Target, ribosome-binding factor A from Gammaproteobacteria: MKMSKTIKKLNDRLVIAVEKLAVQAKEELPGFARLEHSVKFDLFPGSLLVSCYFETHDDLDKAKSSEKKYQKKLHNMLMKQGILLKEPTHNLKFYVQPKTEQSA

Starting nanobody: QVQLVESGGGSVQAGGSLRLSCAASGNIRSIKTMGWFRQGPGKEREGVASIRTSDGDAYYTDSVKGRFTISQDNAKNTIYLQMNSLKPEDTAMYFCAGQGIDGLLIIDPDFYDYWGRGTQVTVSS

The site combines a target helix bearing Thr6, Ile7, Lys9, Leu10 and Arg13 with a loop running from Gly82 to Lys86 and the nearby Pro45. It offers hydrophobic patches, exposed backbone and several positive charges, which the nanobody meets with its CDR3 loop. Numbering is sequential along each chain, and mutations are always in the binder, in CDR3 unless noted. All structures and binding changes here are computed predictions, not experimental observations.

## Mutant 1

What do I101M and L105E do? Ile101 rests against target Thr6, Ile7 and Leu10, while Leu105 touches target Gly82 and Leu84.

Prediction: The pair is expected to hurt. No reliable binding pose emerges, so neither mutation can be singled out, though flexible methionine may fit the helix less well than isoleucine.

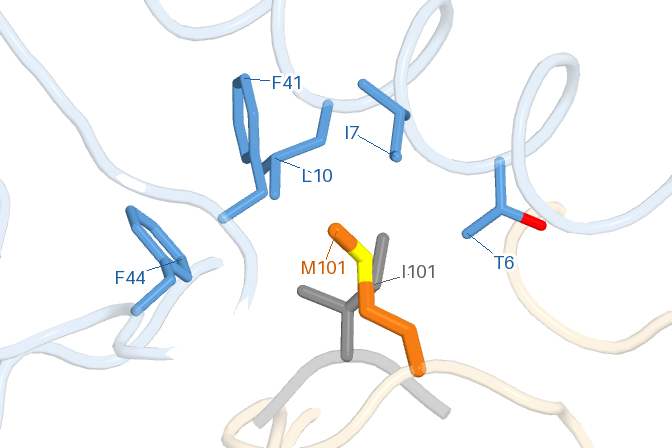
I101M near target Thr6, Ile7 and Leu10, with the old side chain gray, the new one orange and target residues blue. Dashes in these pictures mark polar contacts in a single prediction; only those that persist from model to model count as bonds in the text.

## Mutant 2

Binder Asp102 touches target Pro45 and forms a salt bridge with Lys86, while binder Asp108 pairs with target Arg13. How do D102W and D108E fare?

Prediction: They are expected to hurt, and the binder's placement becomes uncertain. Glutamate keeps its charge, so losing the acid beside Lys86 is the likelier cause.

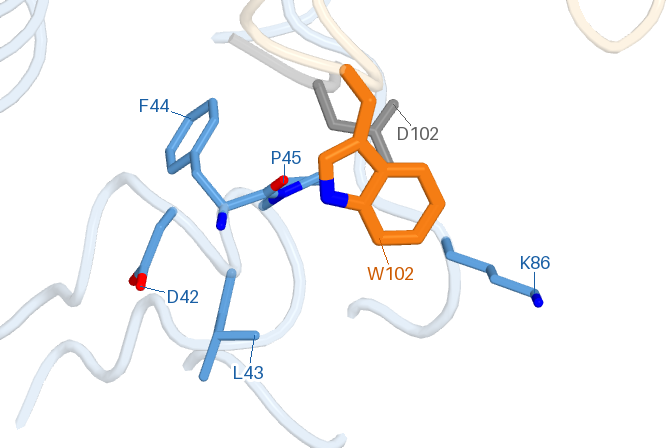
D102W near target Pro45 and Lys86.

## Mutant 3

What about D110F with F111G? Asp110 forms a salt bridge with target Lys9, and Phe111 lies across target Lys9, Leu10 and Arg13.

Prediction: Binding is expected to suffer, with no dependable pose. Glycine probably leaves bare the helix surface that the ring covered.

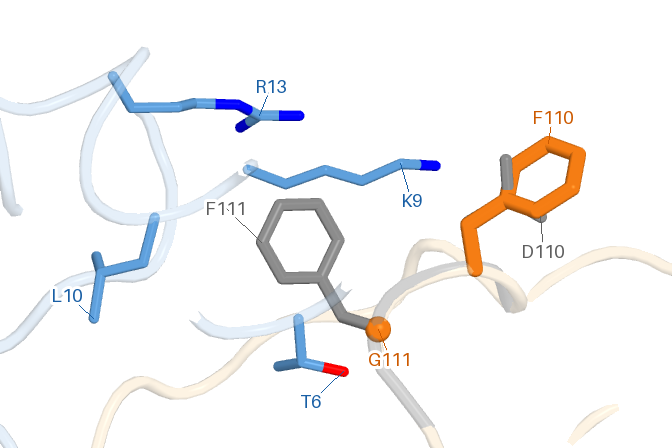
D110F and F111G overlaid on the earlier pose, near target Lys9, Leu10 and Arg13.

## Mutant 4

What if L105F changes the leucine beside target Gly82 and Leu84, while F111K replaces the ring on the target helix?

Prediction: This is expected to hurt. The complex cannot be modelled reliably, but target Lys9 and Arg13 could plausibly repel the new lysine.

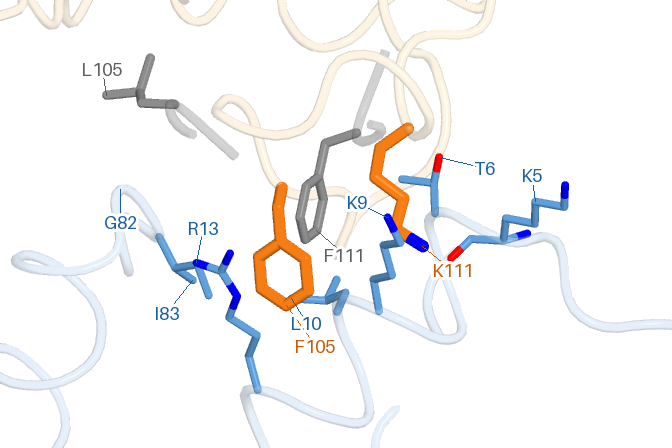
L105F and F111K overlaid on the earlier pose, near target Lys9, Arg13 and Gly82.

## Mutant 5

D102I and D110Q replace the acids paired with target Lys86 and Lys9, respectively. What follows?

Prediction: Together they are expected to hurt, leaving no clear pose. Removing negative charge may reduce attraction to this basic site, although the two acids need not matter equally.

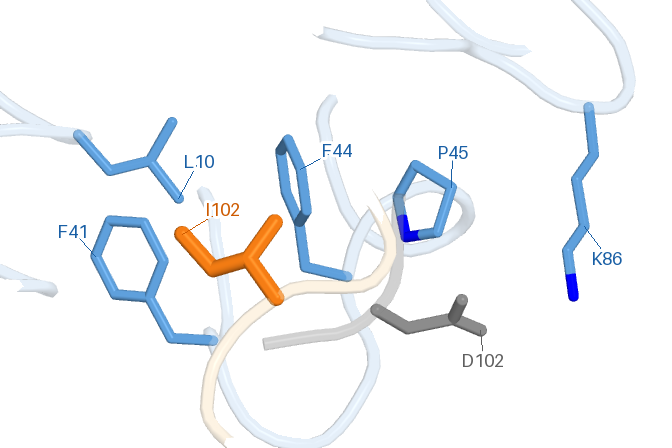
D102I overlaid on the earlier pose, near target Pro45 and Lys86.

## Mutant 6

How do D102E, I106E and F111Y combine? Asp102 pairs with target Lys86, Ile106 contacts target Gly82 and Ile83, and Phe111 covers the target helix.

Prediction: The trio is expected to hurt, even though two mutations are conservative. Without a trustworthy pose, the cause stays open.

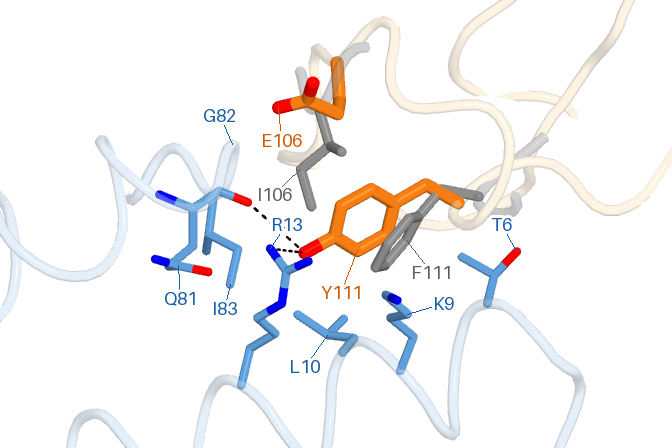
F111Y and I106E near target Leu10, Arg13, Gly82 and Ile83.

## Mutant 7

What happens when D102I replaces the partner of target Lys86, and L105T the leucine against target Gly82 and Leu84?

Prediction: Weaker binding is expected, and the pose is unresolved. Both mutants containing D102I fall behind, which suggests that the aspartate matters without isolating it.

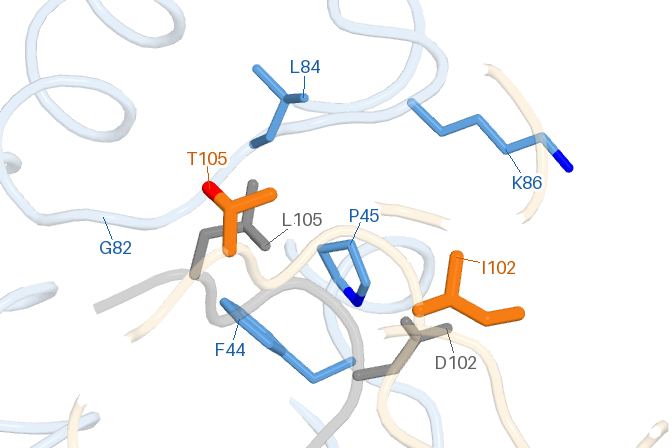
D102I and L105T near target Gly82, Leu84 and Lys86.

## Mutant 8

Binder Gly103 shares a backbone hydrogen bond with target Leu84, and binder Phe111 sits on the target helix. What comes of G103H and F111I?

Prediction: These are expected to hurt, so the start remains the running best. No pose is convincing; histidine might crowd the loop, or isoleucine cover too little helix.

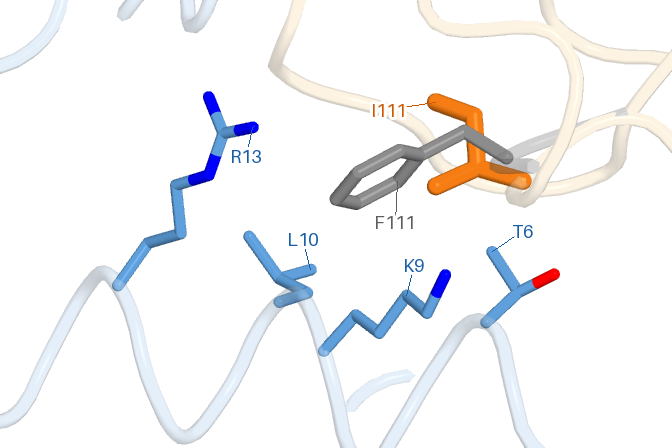
F111I overlaid on the earlier pose, near target Lys9, Leu10 and Arg13.

## Mutant 9

What do G100P, L104V and F111W bring? Gly100 has no stable contact, Leu104 touches target Leu10 and Ile83, and Phe111 spans target Lys9, Leu10 and Arg13.

Prediction: The combination is expected to help and becomes the running best. Trp111 keeps the ring's contacts and adds a backbone hydrogen bond to target Thr6, which binder Pro100 also touches. Val104 only grazes the target, binder Ile106 loses its backbone bond to Gly82, and binder Asp108 its bridge to Arg13. A stiffer loop and closer engagement of Thr6 may outweigh those losses.

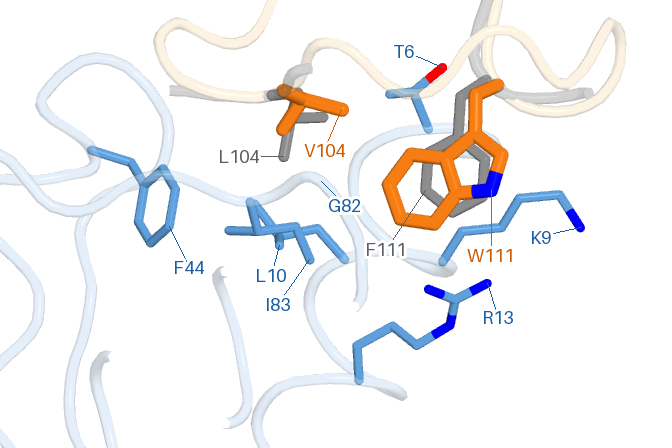
F111W and L104V near target Thr6, Leu10 and Ile83.

## Mutant 10

In this new running best, Ile106 leans on target Gln81 and Gly82, and Trp111 on the target helix. What is the effect of I106T with W111F?

Prediction: They are expected to help greatly, and both carry forward. Phe111 retains tryptophan's contacts, while Thr106 just brushes the loop. Binder Asp110 gains a salt bridge to target Lys9 and binder Asp113 bonds to the target Lys5 backbone, though binder Ile101 leaves Leu10. A smaller, polar residue at 106 may let CDR3 settle better.

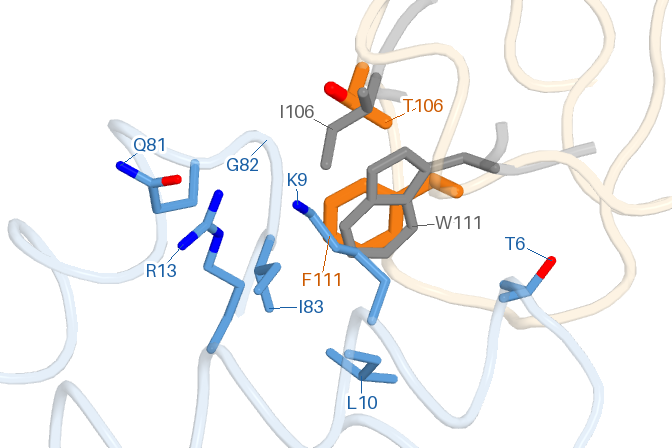
W111F and I106T near target Lys9, Leu10, Gln81 and Gly82.

## Mutant 11

What if T106V replaces the threonine skimming target Gln81 and Gly82, and F111I the ring on the target helix?

Prediction: This is expected to hurt badly. Val106 makes no lasting contact, and Ile111 reaches target Thr6 and Lys9 but misses Leu10 and Arg13. Binder residues 99 to 101 also slip off Thr6. Spanning this helix seems to require a broad ring.

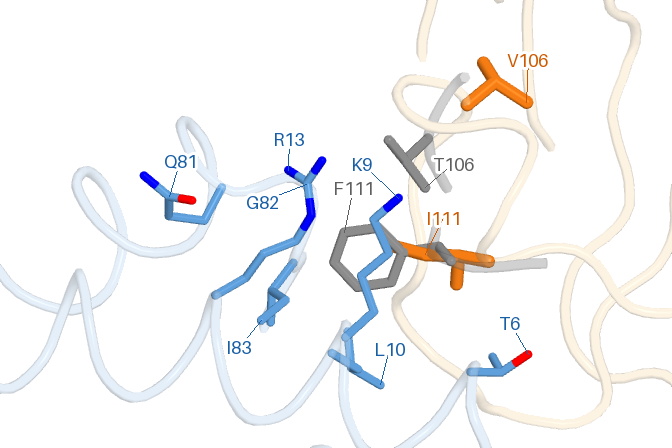
F111I and T106V near target Lys9, Leu10, Arg13 and Gly82.

## Mutant 12

How do P100S and D113G fare? Pro100 touches target Thr6, and Asp113 hydrogen-bonds to target Ser4, Thr6 and the Lys5 backbone.

Prediction: A large loss of binding is expected, with no credible pose. Aspartate suits the exposed backbone amides at the start of a helix, so glycine probably removes an anchor, while serine may loosen CDR3.

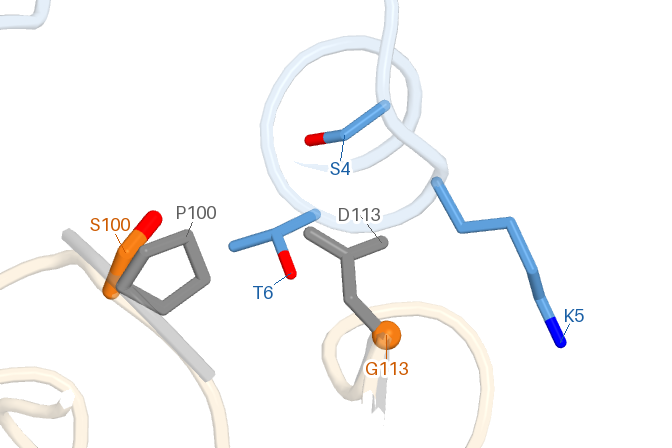
D113G and P100S overlaid on the earlier pose, near target Ser4, Lys5 and Thr6.

## Mutant 13

Binder Ile101 now contacts target Thr6, Ile7 and Phe44, and binder Asp108 pairs with target Lys9. What do I101L and D108G do?

Prediction: They are expected to hurt severely, and no pose is well supported. Altered branching at 101, the missing charge or added flexibility could each contribute.

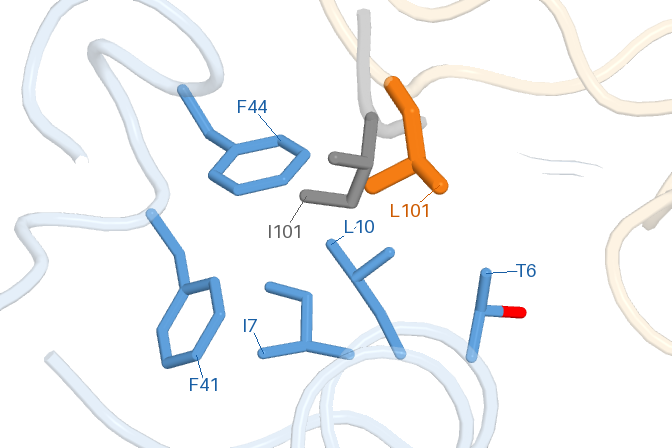
I101L near target Thr6, Ile7 and Phe44.

## Mutant 14

What about L105E with F111W? Leu105 touches target Leu84 and bonds backbone to backbone with Gly82, while Phe111 covers target Lys9, Leu10 and Arg13.

Prediction: This pair is expected to help, giving a new running best. Trp111 stretches from the helix to target Ile83, and Glu105 keeps the backbone bond. Binder Ile101 regains Leu10 but leaves Phe44, binder Lys32 bonds to the target Asp42 backbone, and binder Arg52 approaches target Lys86. The larger ring may help by linking helix and loop. L105E also appeared in Mutant 1, hinting that I101M or the different background caused that setback.

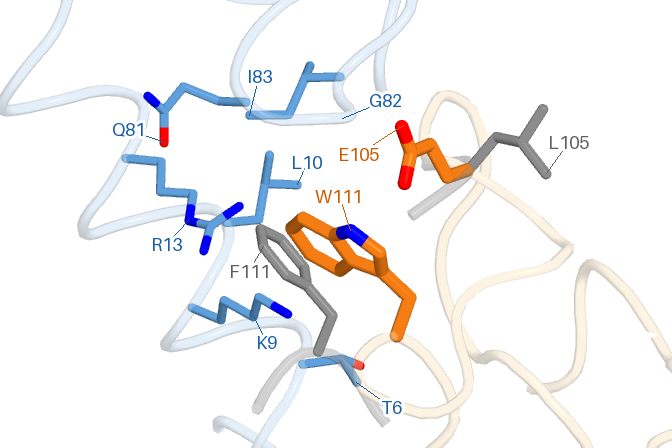
F111W and L105E near target Leu10, Arg13, Gly82 and Ile83.

## Mutant 15

Binder Asp108 now lacks a steady partner, and binder Asp110 only skims target Thr6 and Lys9. What comes of D108E and D110A?

Prediction: Binding is expected to stay about level, and the running best is kept. Glu108 remains unengaged, and Ala110 bonds to Lys9 through its backbone. Neither aspartate appears essential in this background.

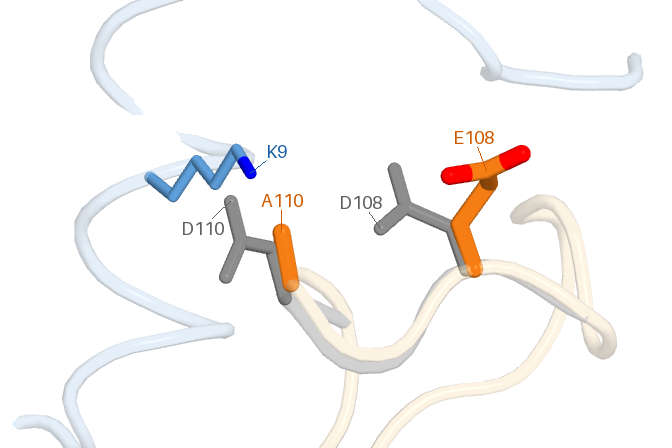
D110A and D108E near target Lys9.

## Mutant 16

What follows from A58T, E105P and W111F? Ala58 in CDR2 has no regular contact, Glu105 bonds to target Gly82, and Trp111 links the target helix with Ile83.

Prediction: The set is expected to hurt considerably. Thr58 stays uninvolved, Phe111 misses Ile83, and Pro105 touches Gly82 without the hydrogen bond. Since phenylalanine served well earlier, the main suspect is proline, which has no backbone NH to donate.

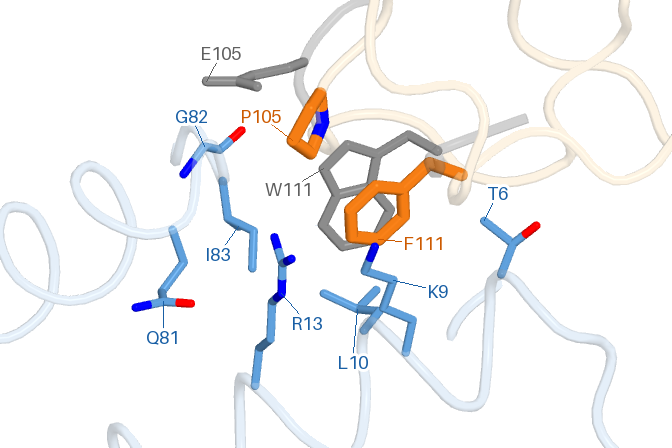
W111F and E105P near target Leu10, Gly82 and Ile83.

## Mutant 17

How do R52I, G103R and D113V combine? Arg52 in CDR2 lies near the similarly charged target Lys86, Gly103 bonds to target Leu84, and Asp113 to target Ser4 and Thr6.

Prediction: Binding is expected to suffer greatly. Ile52 grazes Leu84, and Arg103 adds contacts with target Pro45, Leu84 and Lys86. However, the pose shifts, Val113 loses the hydrogen bonds, and binder Ile101 leaves Ile7 and Leu10. The new contacts apparently cannot replace the hold on the helix.

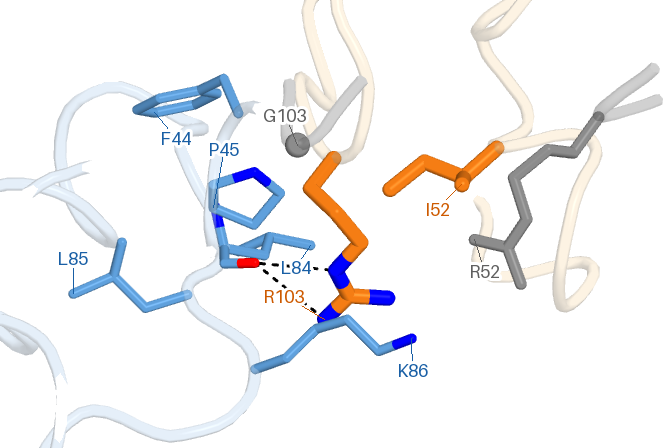
G103R and R52I near target Pro45, Leu84 and Lys86.

## Mutant 18

Binder Pro100 lightly touches target Ser4 and Thr6, and binder Ile101 nestles against target Thr6, Ile7 and Leu10. What do P100V and I101R do?

Prediction: They are expected to hurt sharply. Val100 has no stable contact. Arg101 still touches Ile7 and hydrogen-bonds to Thr6 and the target Phe41 backbone, but loses Leu10. A charged group probably suits this hydrophobic patch poorly.

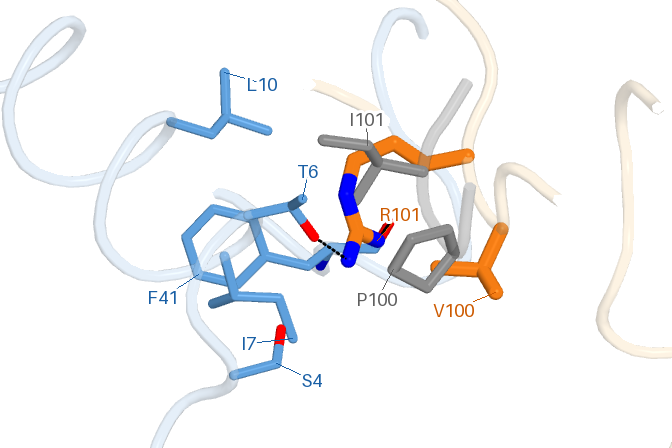
I101R and P100V near target Thr6, Ile7, Leu10 and Phe41.

## Mutant 19

What about K32N with D102M? Lys32 in CDR1 bonds to the target Asp42 backbone, and Asp102 meets target Pro45 and Lys86.

Prediction: These are expected to hurt a great deal, and the binder cannot be placed reliably. Asparagine may be too short to reach Asp42, and methionine cannot form the salt bridge.

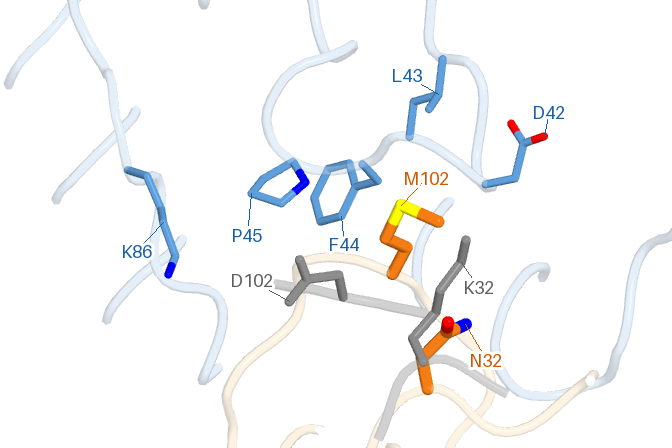
D102M and K32N near target Asp42, Pro45 and Lys86.

## The overall best

Mutant 14 is the best design, predicted to bind far better than the start. It carries G100P, L104V, L105E, I106T and F111W.

Its sequence: QVQLVESGGGSVQAGGSLRLSCAASGNIRSIKTMGWFRQGPGKEREGVASIRTSDGDAYYTDSVKGRFTISQDNAKNTIYLQMNSLKPEDTAMYFCAGQPIDGVETIDPDWYDYWGRGTQVTVSS

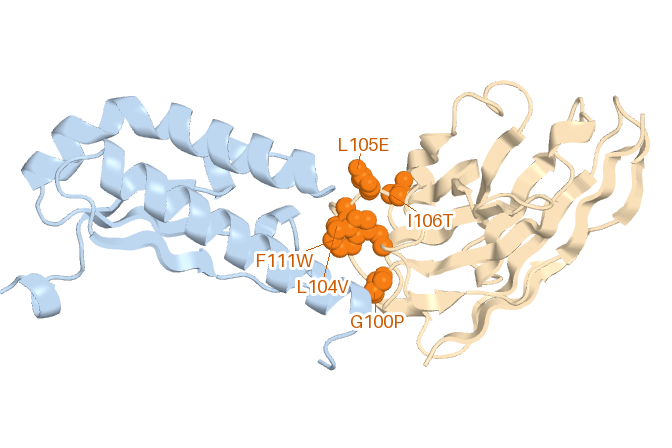
The whole final complex, with the target pale blue, the binder pale orange and side chains that differ from the start as orange spheres.

## What does this target want from a binder?

Every mutant combines mutations, so preferences at single positions are inferences. On the target helix, the predictions favor isoleucine at binder position 101, aspartate at 113 for Ser4 and Thr6, and phenylalanine or tryptophan at 111, with tryptophan able to reach Ile83 too.

Along the target loop, they favor aspartate at 102 for Lys86, glycine at 103 against Leu84, and a residue at 105 whose backbone can bond to Gly82. Binder Pro100, Thr106 and Lys32 may support this arrangement, while the aspartates at 108 and 110 appear replaceable in the best design.

The predictions argue against non-aromatic residues at 111, arginine at 101, proline at 105, and removing the acid at 102 or 113.